# Editing a minibinder against a bacterial DUF3892 protein

The target is a bacterial DUF3892 domain-containing protein.

Target sequence: MVYITAVHMEGGERHEHIASVRWSNPADGKSDVSTRATMVDWIKKGGDARVTDGRNEVQVGVVDANPPYLRTFADGKPTDNLLALPRF

Starting binder: GGPYSSKGSLDDYIAALMASPRQSDAQKLRILRFLLRQVRQAIRNFRRRLRRMGSSAPRAERRDVRRKLRTSQRIYRNIRRNIRRLRRALAA

Computed backbone of the complex, before any changes:
């Protein structure tokens, strides 16, 4: 399980414009940057990615578009938590 | 696990968070307190893992767990330092 902790935007400010993400795993202290395609593939293979504000966590999922992109979901509904993250 | 092999550490996230204009100091503090709890649990887990390894565990595996423990302890201190910095800023 990893937390998505920052986003790199290209070509716009919508979710489909998240080109890469920084992820972090506090369980082992690791952090790195991965492309959208890498994260999409990993999540489709059962990877667990989340966003937190320090109180609550929301799941990161894949929107099945062309190309697929990342979005958070709470109670089955899409949310905007990725867009609120730090930029890099 | 994560989606890869990594050169970076949680210190990179802490630095990005502290520099970000998208979070208030109160929001940063909330996130850092959450991370502190997670890293404290990681330290406890590594200590327990070392205890359970016994003398039969490979030396390389024990050395690797000790390295992860030291890394987590360093990160814990970094988080605490930034929490103190934010608390002073919020009290001012």
């Amino acid at each position: 399980m990893v937390y998505i902790t920052a986003v790199h935007m290209e070509g716009g400010e919508r979710h489909e414009h998240i080109a890469s993400v920084r992820w972090s795993n506090p369980a082992d202290g690791k952090s790195d940057v991965s492309t959208r395609a890498t994260m999409v593939d990993w999540i489709k293979k059962g990877g667990d990615a989340r966003v937190t504000d320090g109180r609550n966590e929301v799941q990161v999922g894949v929107v099945d578009a062309n190309p697929p992109y990342l979005r958070t979901f709470a109670d089955g509904k899409p949310t905007d938590n990725l867009l609120a993250l730090p930029r890099f | 696990g994560g989606p890869y092999s990594s050169k970076g550490s949680l210190d990179d996230y802490i630095a990005a968070l502290m520099a970000s204009p998208r979070q208030s100091d109160a929001q940063k503090l909330r996130i850092l307190r959450f991370l502190l709890r997670q890293v404290r649990q990681a330290i406890r887990n590594f200590r327990r893992r070392l205890r359970r390894m016994g003398s039969s565990a490979p030396r390389a595996e024990r050395r690797d767990v000790r390295r992860k423990l030291r890394t987590s302890q360093r990160i814990y201190r970094n988080i605490r330092r930034n929490i103190r910095r934010l608390r002073r800023a919020l009290a001012a």

All structures and changes in binding described here are predictions, not measurements.

## 1. What does V39T do in helix 2?

Binder V39 only grazes target P26. With threonine there, the design comes out far behind in the prediction and has no reliable pose on the target. A hydroxyl may be unwelcome in a nonpolar spot, though so faint a contact hardly explains the loss.

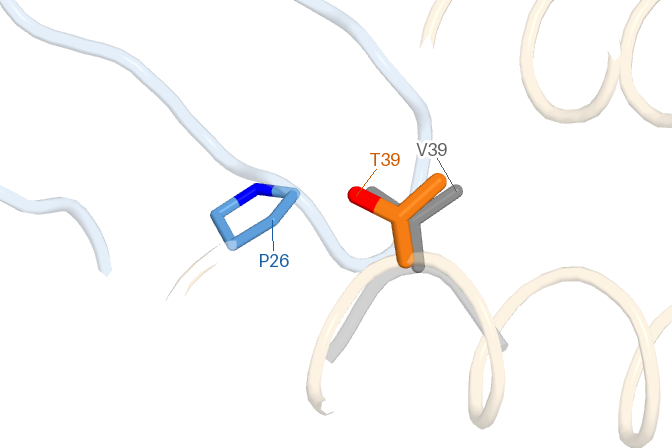
V39T beside target P26, with the old side chain gray, the new one orange and the target residue blue. In every panel, a dashed line is a polar contact in that particular model; the discussion ignores those that don't recur across predictions.

## 2. How does G2N fare in the opening loop?

Binder G2 lightly brushes target V2, W23 and W42. The variant ranks far lower, and its placement is uncertain. The loop may need a backbone shape that glycine adopts more easily.

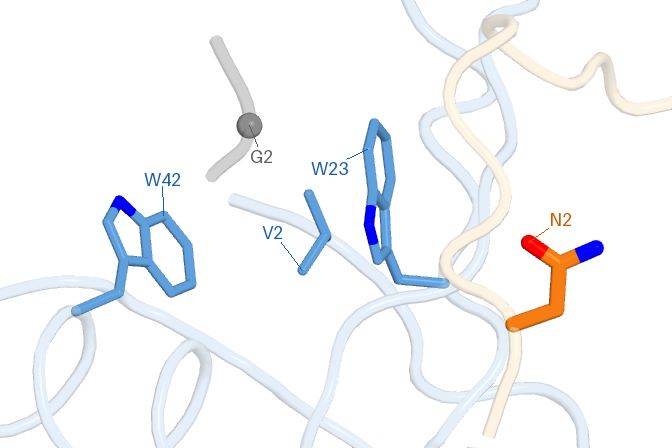
G2N laid onto the earlier pose, with target V2, W23 and W42.

## 3. What follows from I31S?

Binder I31, in helix 2, rests against target D53. Serine makes a much poorer predicted binder, with no dependable pose. A small polar side chain probably cannot replace the packing that isoleucine supplies.

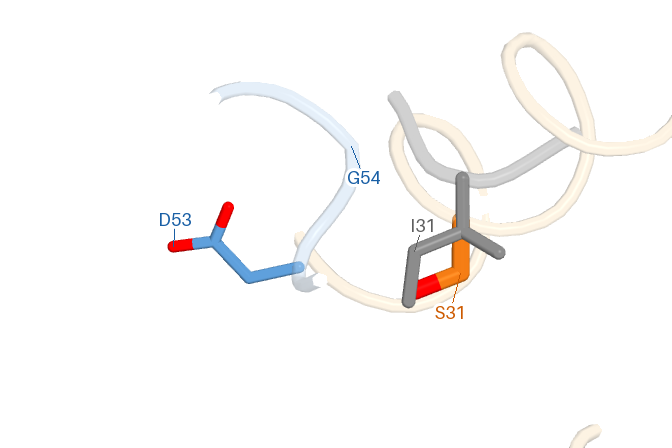
I31S near target D53 and G54.

## 4. What happens when P3I, Y4K and L35V come together?

In the binder's opening loop, P3 lies against target W23, M39 and W42, and Y4 against target W23. Binder L35, in helix 2, skims target P26. The design ranks about level, so the starting sequence remains the current lead.

Binder I3 keeps proline's partners, while K4 and V35 make no lasting contact. This suggests that the hydrophobic patch accepts another nonpolar side chain, and that the Y4 ring is dispensable.

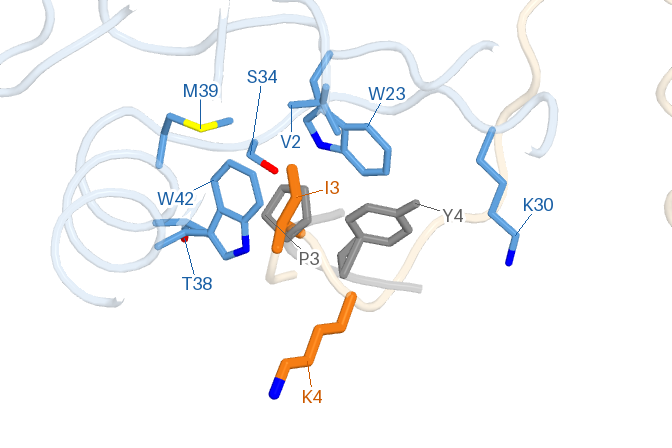
P3I and Y4K, with target residues including W23, M39 and W42.

## 5. Does S5Y make a difference?

Binder S5, in the same loop, has only a glancing contact with target D32. Tyrosine comes out ahead in the prediction, and this design becomes the current lead. The new residue still only brushes D32, so the contacts do not explain the gain.

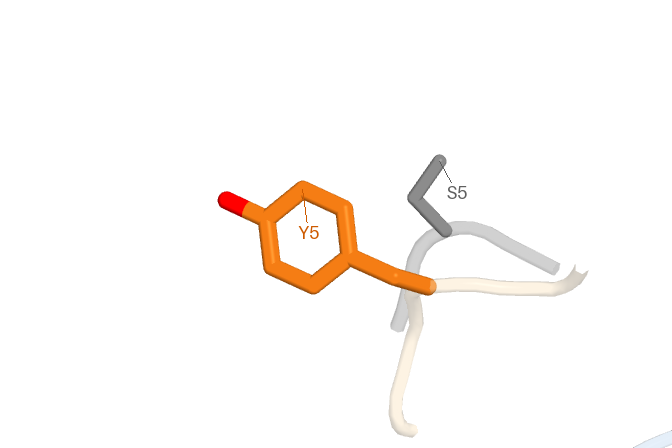
S5Y, with no target residue near enough to draw.

## 6. How does G2N behave alongside Y5?

In the current lead, binder G2 just reaches target W42. The edit again ranks far lower and leaves no reliable pose. The repeat strengthens the inference that the loop depends on glycine here.

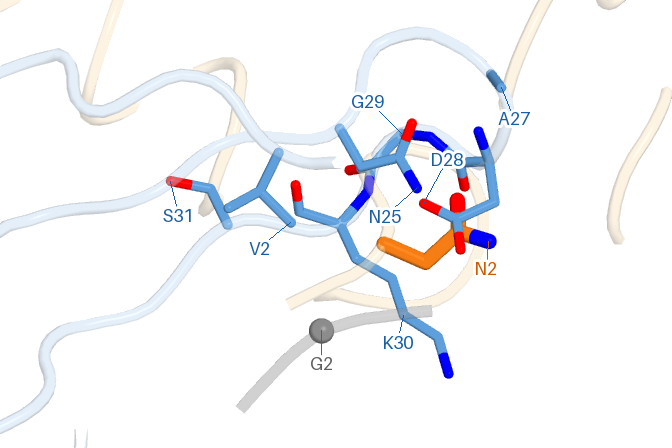
G2N laid onto the earlier pose, with target residues including V2, N25 and G29.

## 7. Where do S9N, L17V and L35I leave the design?

All three binder residues make faint contacts: loop residue S9 with target G29, K30 and S31, L17 of helix 1 with target P86, and L35 with target P26. The result is a poorer predicted binder.

It sits in a different pose, with I35 against target Y3, N9 grazing target R55 and N56, and V17 lacking a steady partner. The new arrangement may fit less well, but no single edit can be blamed.

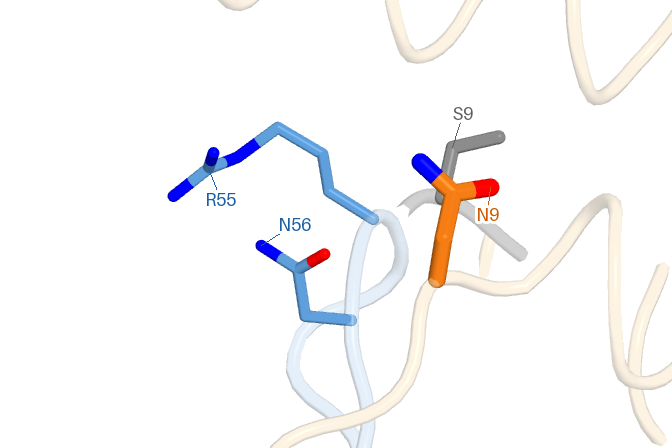
S9N near target R55 and N56, with the old binder laid onto the new pose.

## 8. What is the effect of Q27R?

Binder Q27, in helix 2, has no consistent contact with the target. Arginine puts the design far behind in the prediction, without a trustworthy pose. The contacts offer no explanation, though extra positive charge might unsettle an already arginine-rich helix.

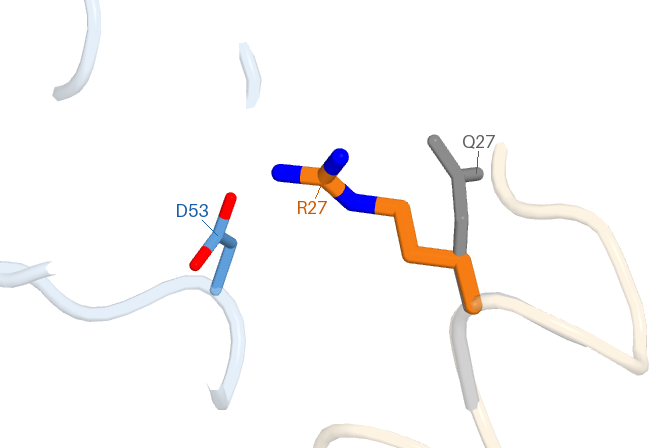
Q27R laid onto the earlier pose, near target D53.

## 9. How does the loop respond to S6E?

Binder S6 nestles against target W23 and K30 and hydrogen-bonds to the backbone of target S31. The variant ranks far lower and cannot be placed with confidence. Glutamate is probably too long for a site where serine bonds at close range.

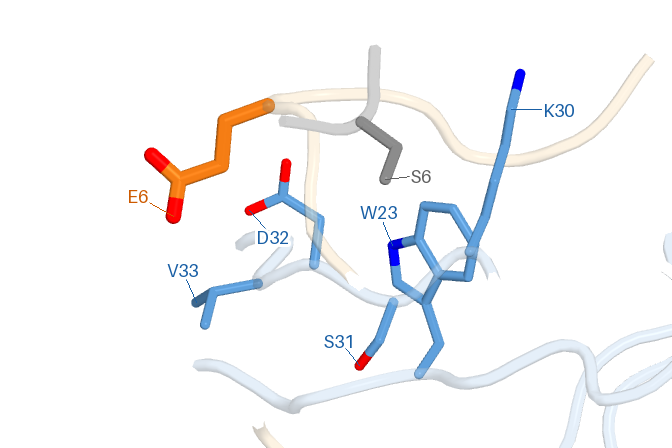
S6E laid onto the earlier pose, with target W23, K30, S31, D32 and V33.

## 10. What does L35F change?

Binder L35 makes only passing contact with target P26. Phenylalanine gives a much better predicted binder and joins Y5 in the current lead.

Its ring packs against target Y3, P26 and T52, and binder L10 gains contact with target S24. The broad aromatic face likely fills space that leucine left open. Valine and isoleucine, each tried with other edits, did not span this patch.

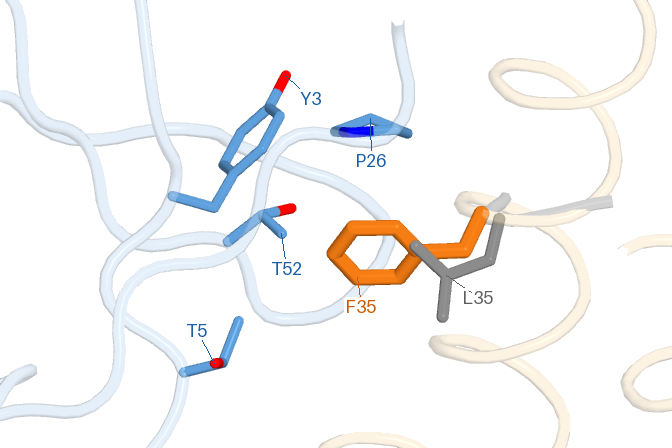
L35F among target Y3, T5, P26 and T52.

## 11. How do L10V, L17H and R30Y fare as a set?

In helix 1, binder L10 contacts target S24, P26 and G29, sharing a backbone hydrogen bond with G29, while L17 grazes target P86. Binder R30, in helix 2, lies along target G54 and R55.

This step comes out far behind in the prediction, and no convincing pose emerges. Changing both helices may disturb several supports at once, and the edits' effects cannot be separated.

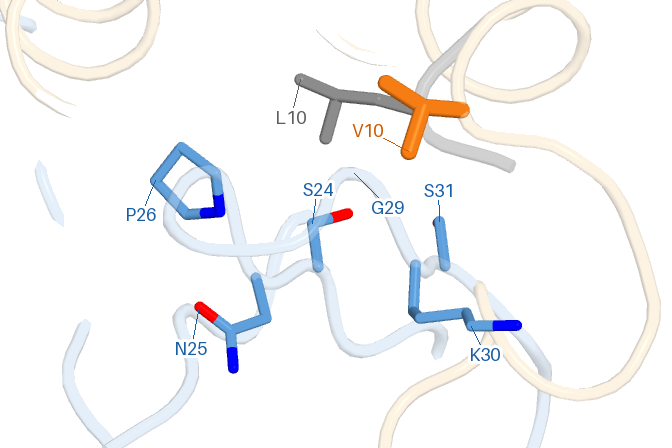
L10V laid onto the earlier pose, with target residues including S24, P26 and G29.

## 12. What comes of F46L?

Binder F46, farther along helix 2, brushes target A27 and D28. The ranking is essentially unchanged, and the current lead keeps phenylalanine. Leucine finds no steady partner, while binder S6 picks up packing against target D32. The ring apparently contributes little.

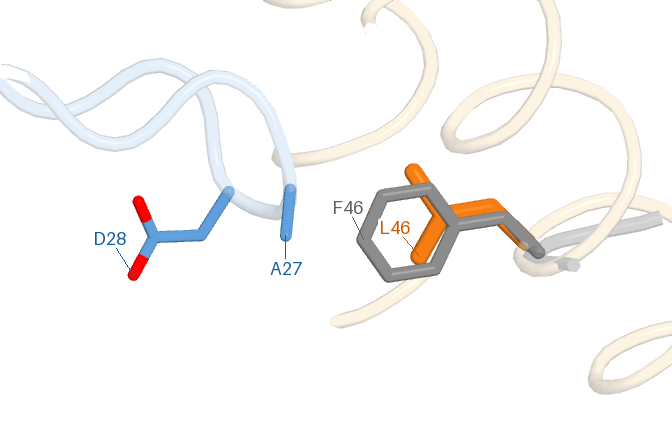
F46L beside target A27 and D28.

## 13. What does Q38D bring?

Binder Q38, also in helix 2, leans on target P26. With aspartate, the design ranks far lower.

That contact survives, but binder P3 loses target W23 and M39, and binder S6 also loses W23. The shorter, charged side chain may shift the binder enough to loosen its opening loop.

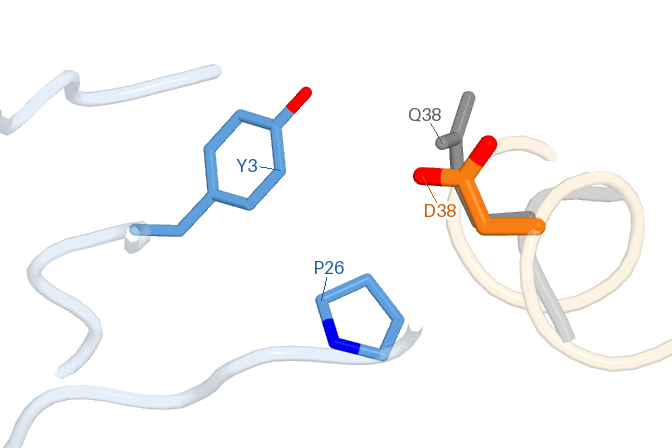
Q38D with target Y3 and P26.

## 14. How does L10F compare with the current lead?

Binder L10 sits against target S24, P26 and G29, its backbone bonded to that of G29. Phenylalanine makes a far poorer predicted binder.

Of those contacts, only S24 remains. Binder S6 loses target W23, although binder F34 gains target E57. The ring is probably too bulky to let the two backbones meet.

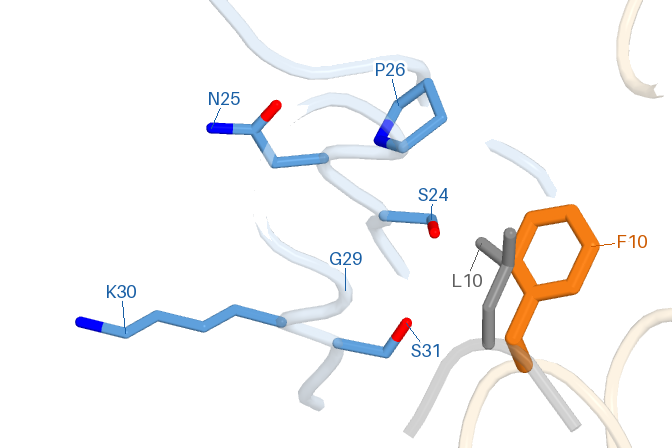
L10F with target residues including S24, P26 and G29.

## 15. What happens with S6Q?

In the current lead, binder S6 touches target W23 and K30 and hydrogen-bonds to target D32. Glutamine falls far behind in the prediction.

It merely grazes D32, and binder L10 loses target S24. Since neutral glutamine and charged glutamate both rank far lower, length seems a likelier cause than charge.

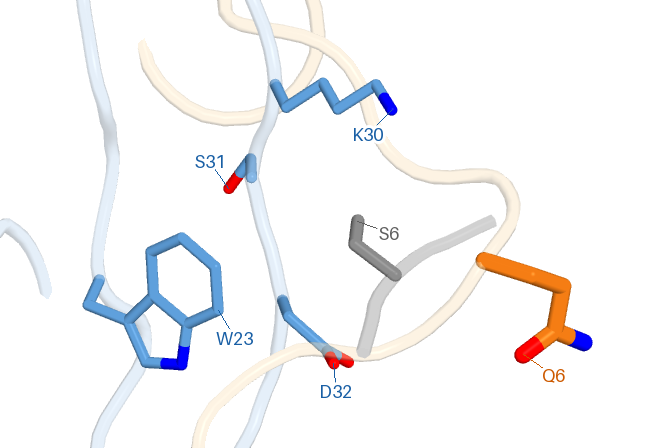
S6Q near target W23, K30, S31 and D32.

## 16. What do S9T, L10V and A16I do together?

Binder S9 now shares a backbone hydrogen bond with target S31. Binder L10 meets target S24, P26 and G29, and A16 of helix 1 skims target P86. The design ranks higher, and all three edits enter the current lead.

V10 keeps the packing and backbone bond with target G29. T9 only brushes target G29 to S31, and I16 lightly reaches target A6, R22 and P86 to F88. Binder F35 loses target T52. Isoleucine's wider reach may help, but this step isolates no edit. It does suggest that L10V alone was not the trouble in step 11.

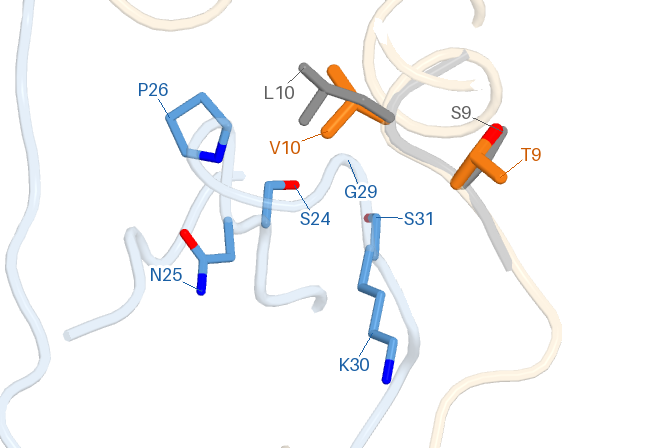
L10V and S9T with target residues including G29, K30 and S31.

## 17. How do G8A, Y13F and I16A play out?

Binder G8, in the loop, forms a backbone hydrogen bond with target S31. In helix 1, Y13 rests on target T5, and I16 has the light contacts just described. The combination is a much poorer predicted binder.

A8 packs against target D32 in place of that bond, F13 keeps target T5, and A16 grazes target R22, P86 and R87. Binder F35 regains target T52, but P3 loses target W23 and W42, and S6 loses W23. Replacing glycine may distort the loop, though the other edits could contribute.

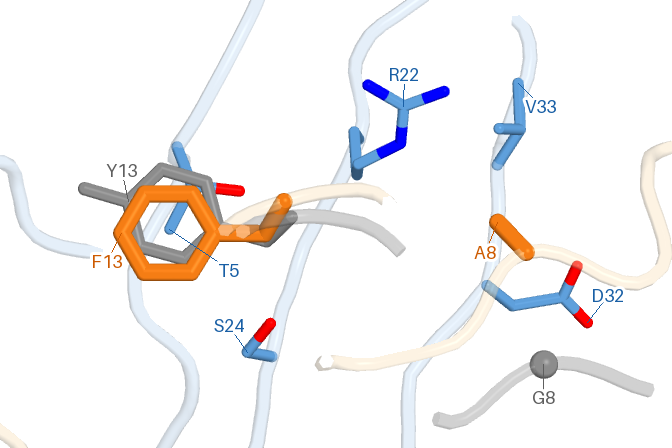
G8A and Y13F with target residues including T5 and D32, the old binder laid onto the new pose.

## 18. What does G8K do on its own?

Binder G8 pairs its backbone with that of target S31. Lysine ranks far lower, so the current lead stands.

The bond disappears and K8 scarcely reaches target D32. Binder P3 and S6 lose the same tryptophan contacts as in step 17. With such different replacements sharing this pattern, the loop likely needs glycine's small size or backbone freedom.

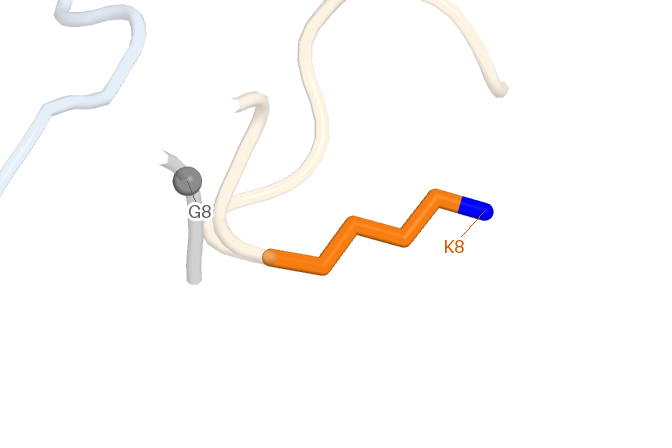
G8K with the old binder laid onto the new pose and no target residue near enough to draw.

## What does this target want from a binder?

The best design overall comes from step 16. It carries S5Y, S9T, L10V, A16I and L35F, has a confidently modelled interface, and comes out far ahead of the start in the prediction.

Final binder: GGPYYSKGTVDDYIAILMASPRQSDAQKLRILRFFLRQVRQAIRNFRRRLRRMGSSAPRAERRDVRRKLRTSQRIYRNIRRNIRRLRRALAA

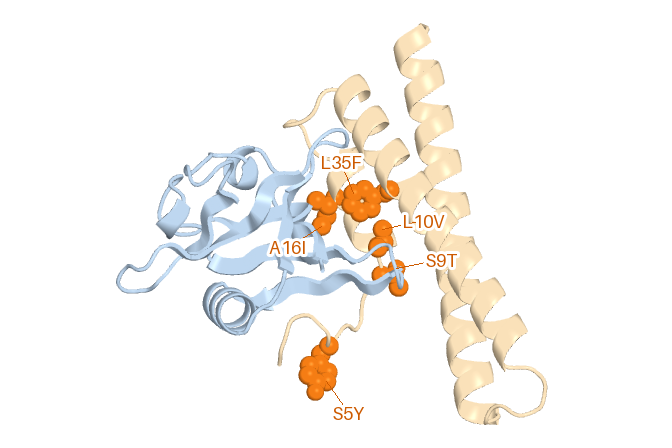
The final complex, with the target pale blue, the binder pale orange and side chains that differ from the start as orange spheres.

The predictions favor an opening loop that lies close along the target's G29 to D32 strand. On the binder, that means glycine at 2 and 8, a small hydrogen-bonding serine at 6, and leucine or valine at 10, whose backbone bonds to target G29. A nonpolar proline or isoleucine at 3 covers target W23, M39 and W42. Tyrosine at 5 is favored for reasons the contacts leave open.

In helix 2, the largest predicted gain comes from phenylalanine at 35, against target Y3 and P26. Around it, the predictions favor keeping binder I31, Q38 and V39. Binder F34 also meets target Y3, while S20 and Q23 meet target P86, though these positions were never varied.

The edits to avoid, by these predictions, are long side chains at binder position 6, an aromatic ring at 10, replacements for the glycines at 2 and 8, small polar residues at 31 or 39, aspartate at 38 and arginine at 27.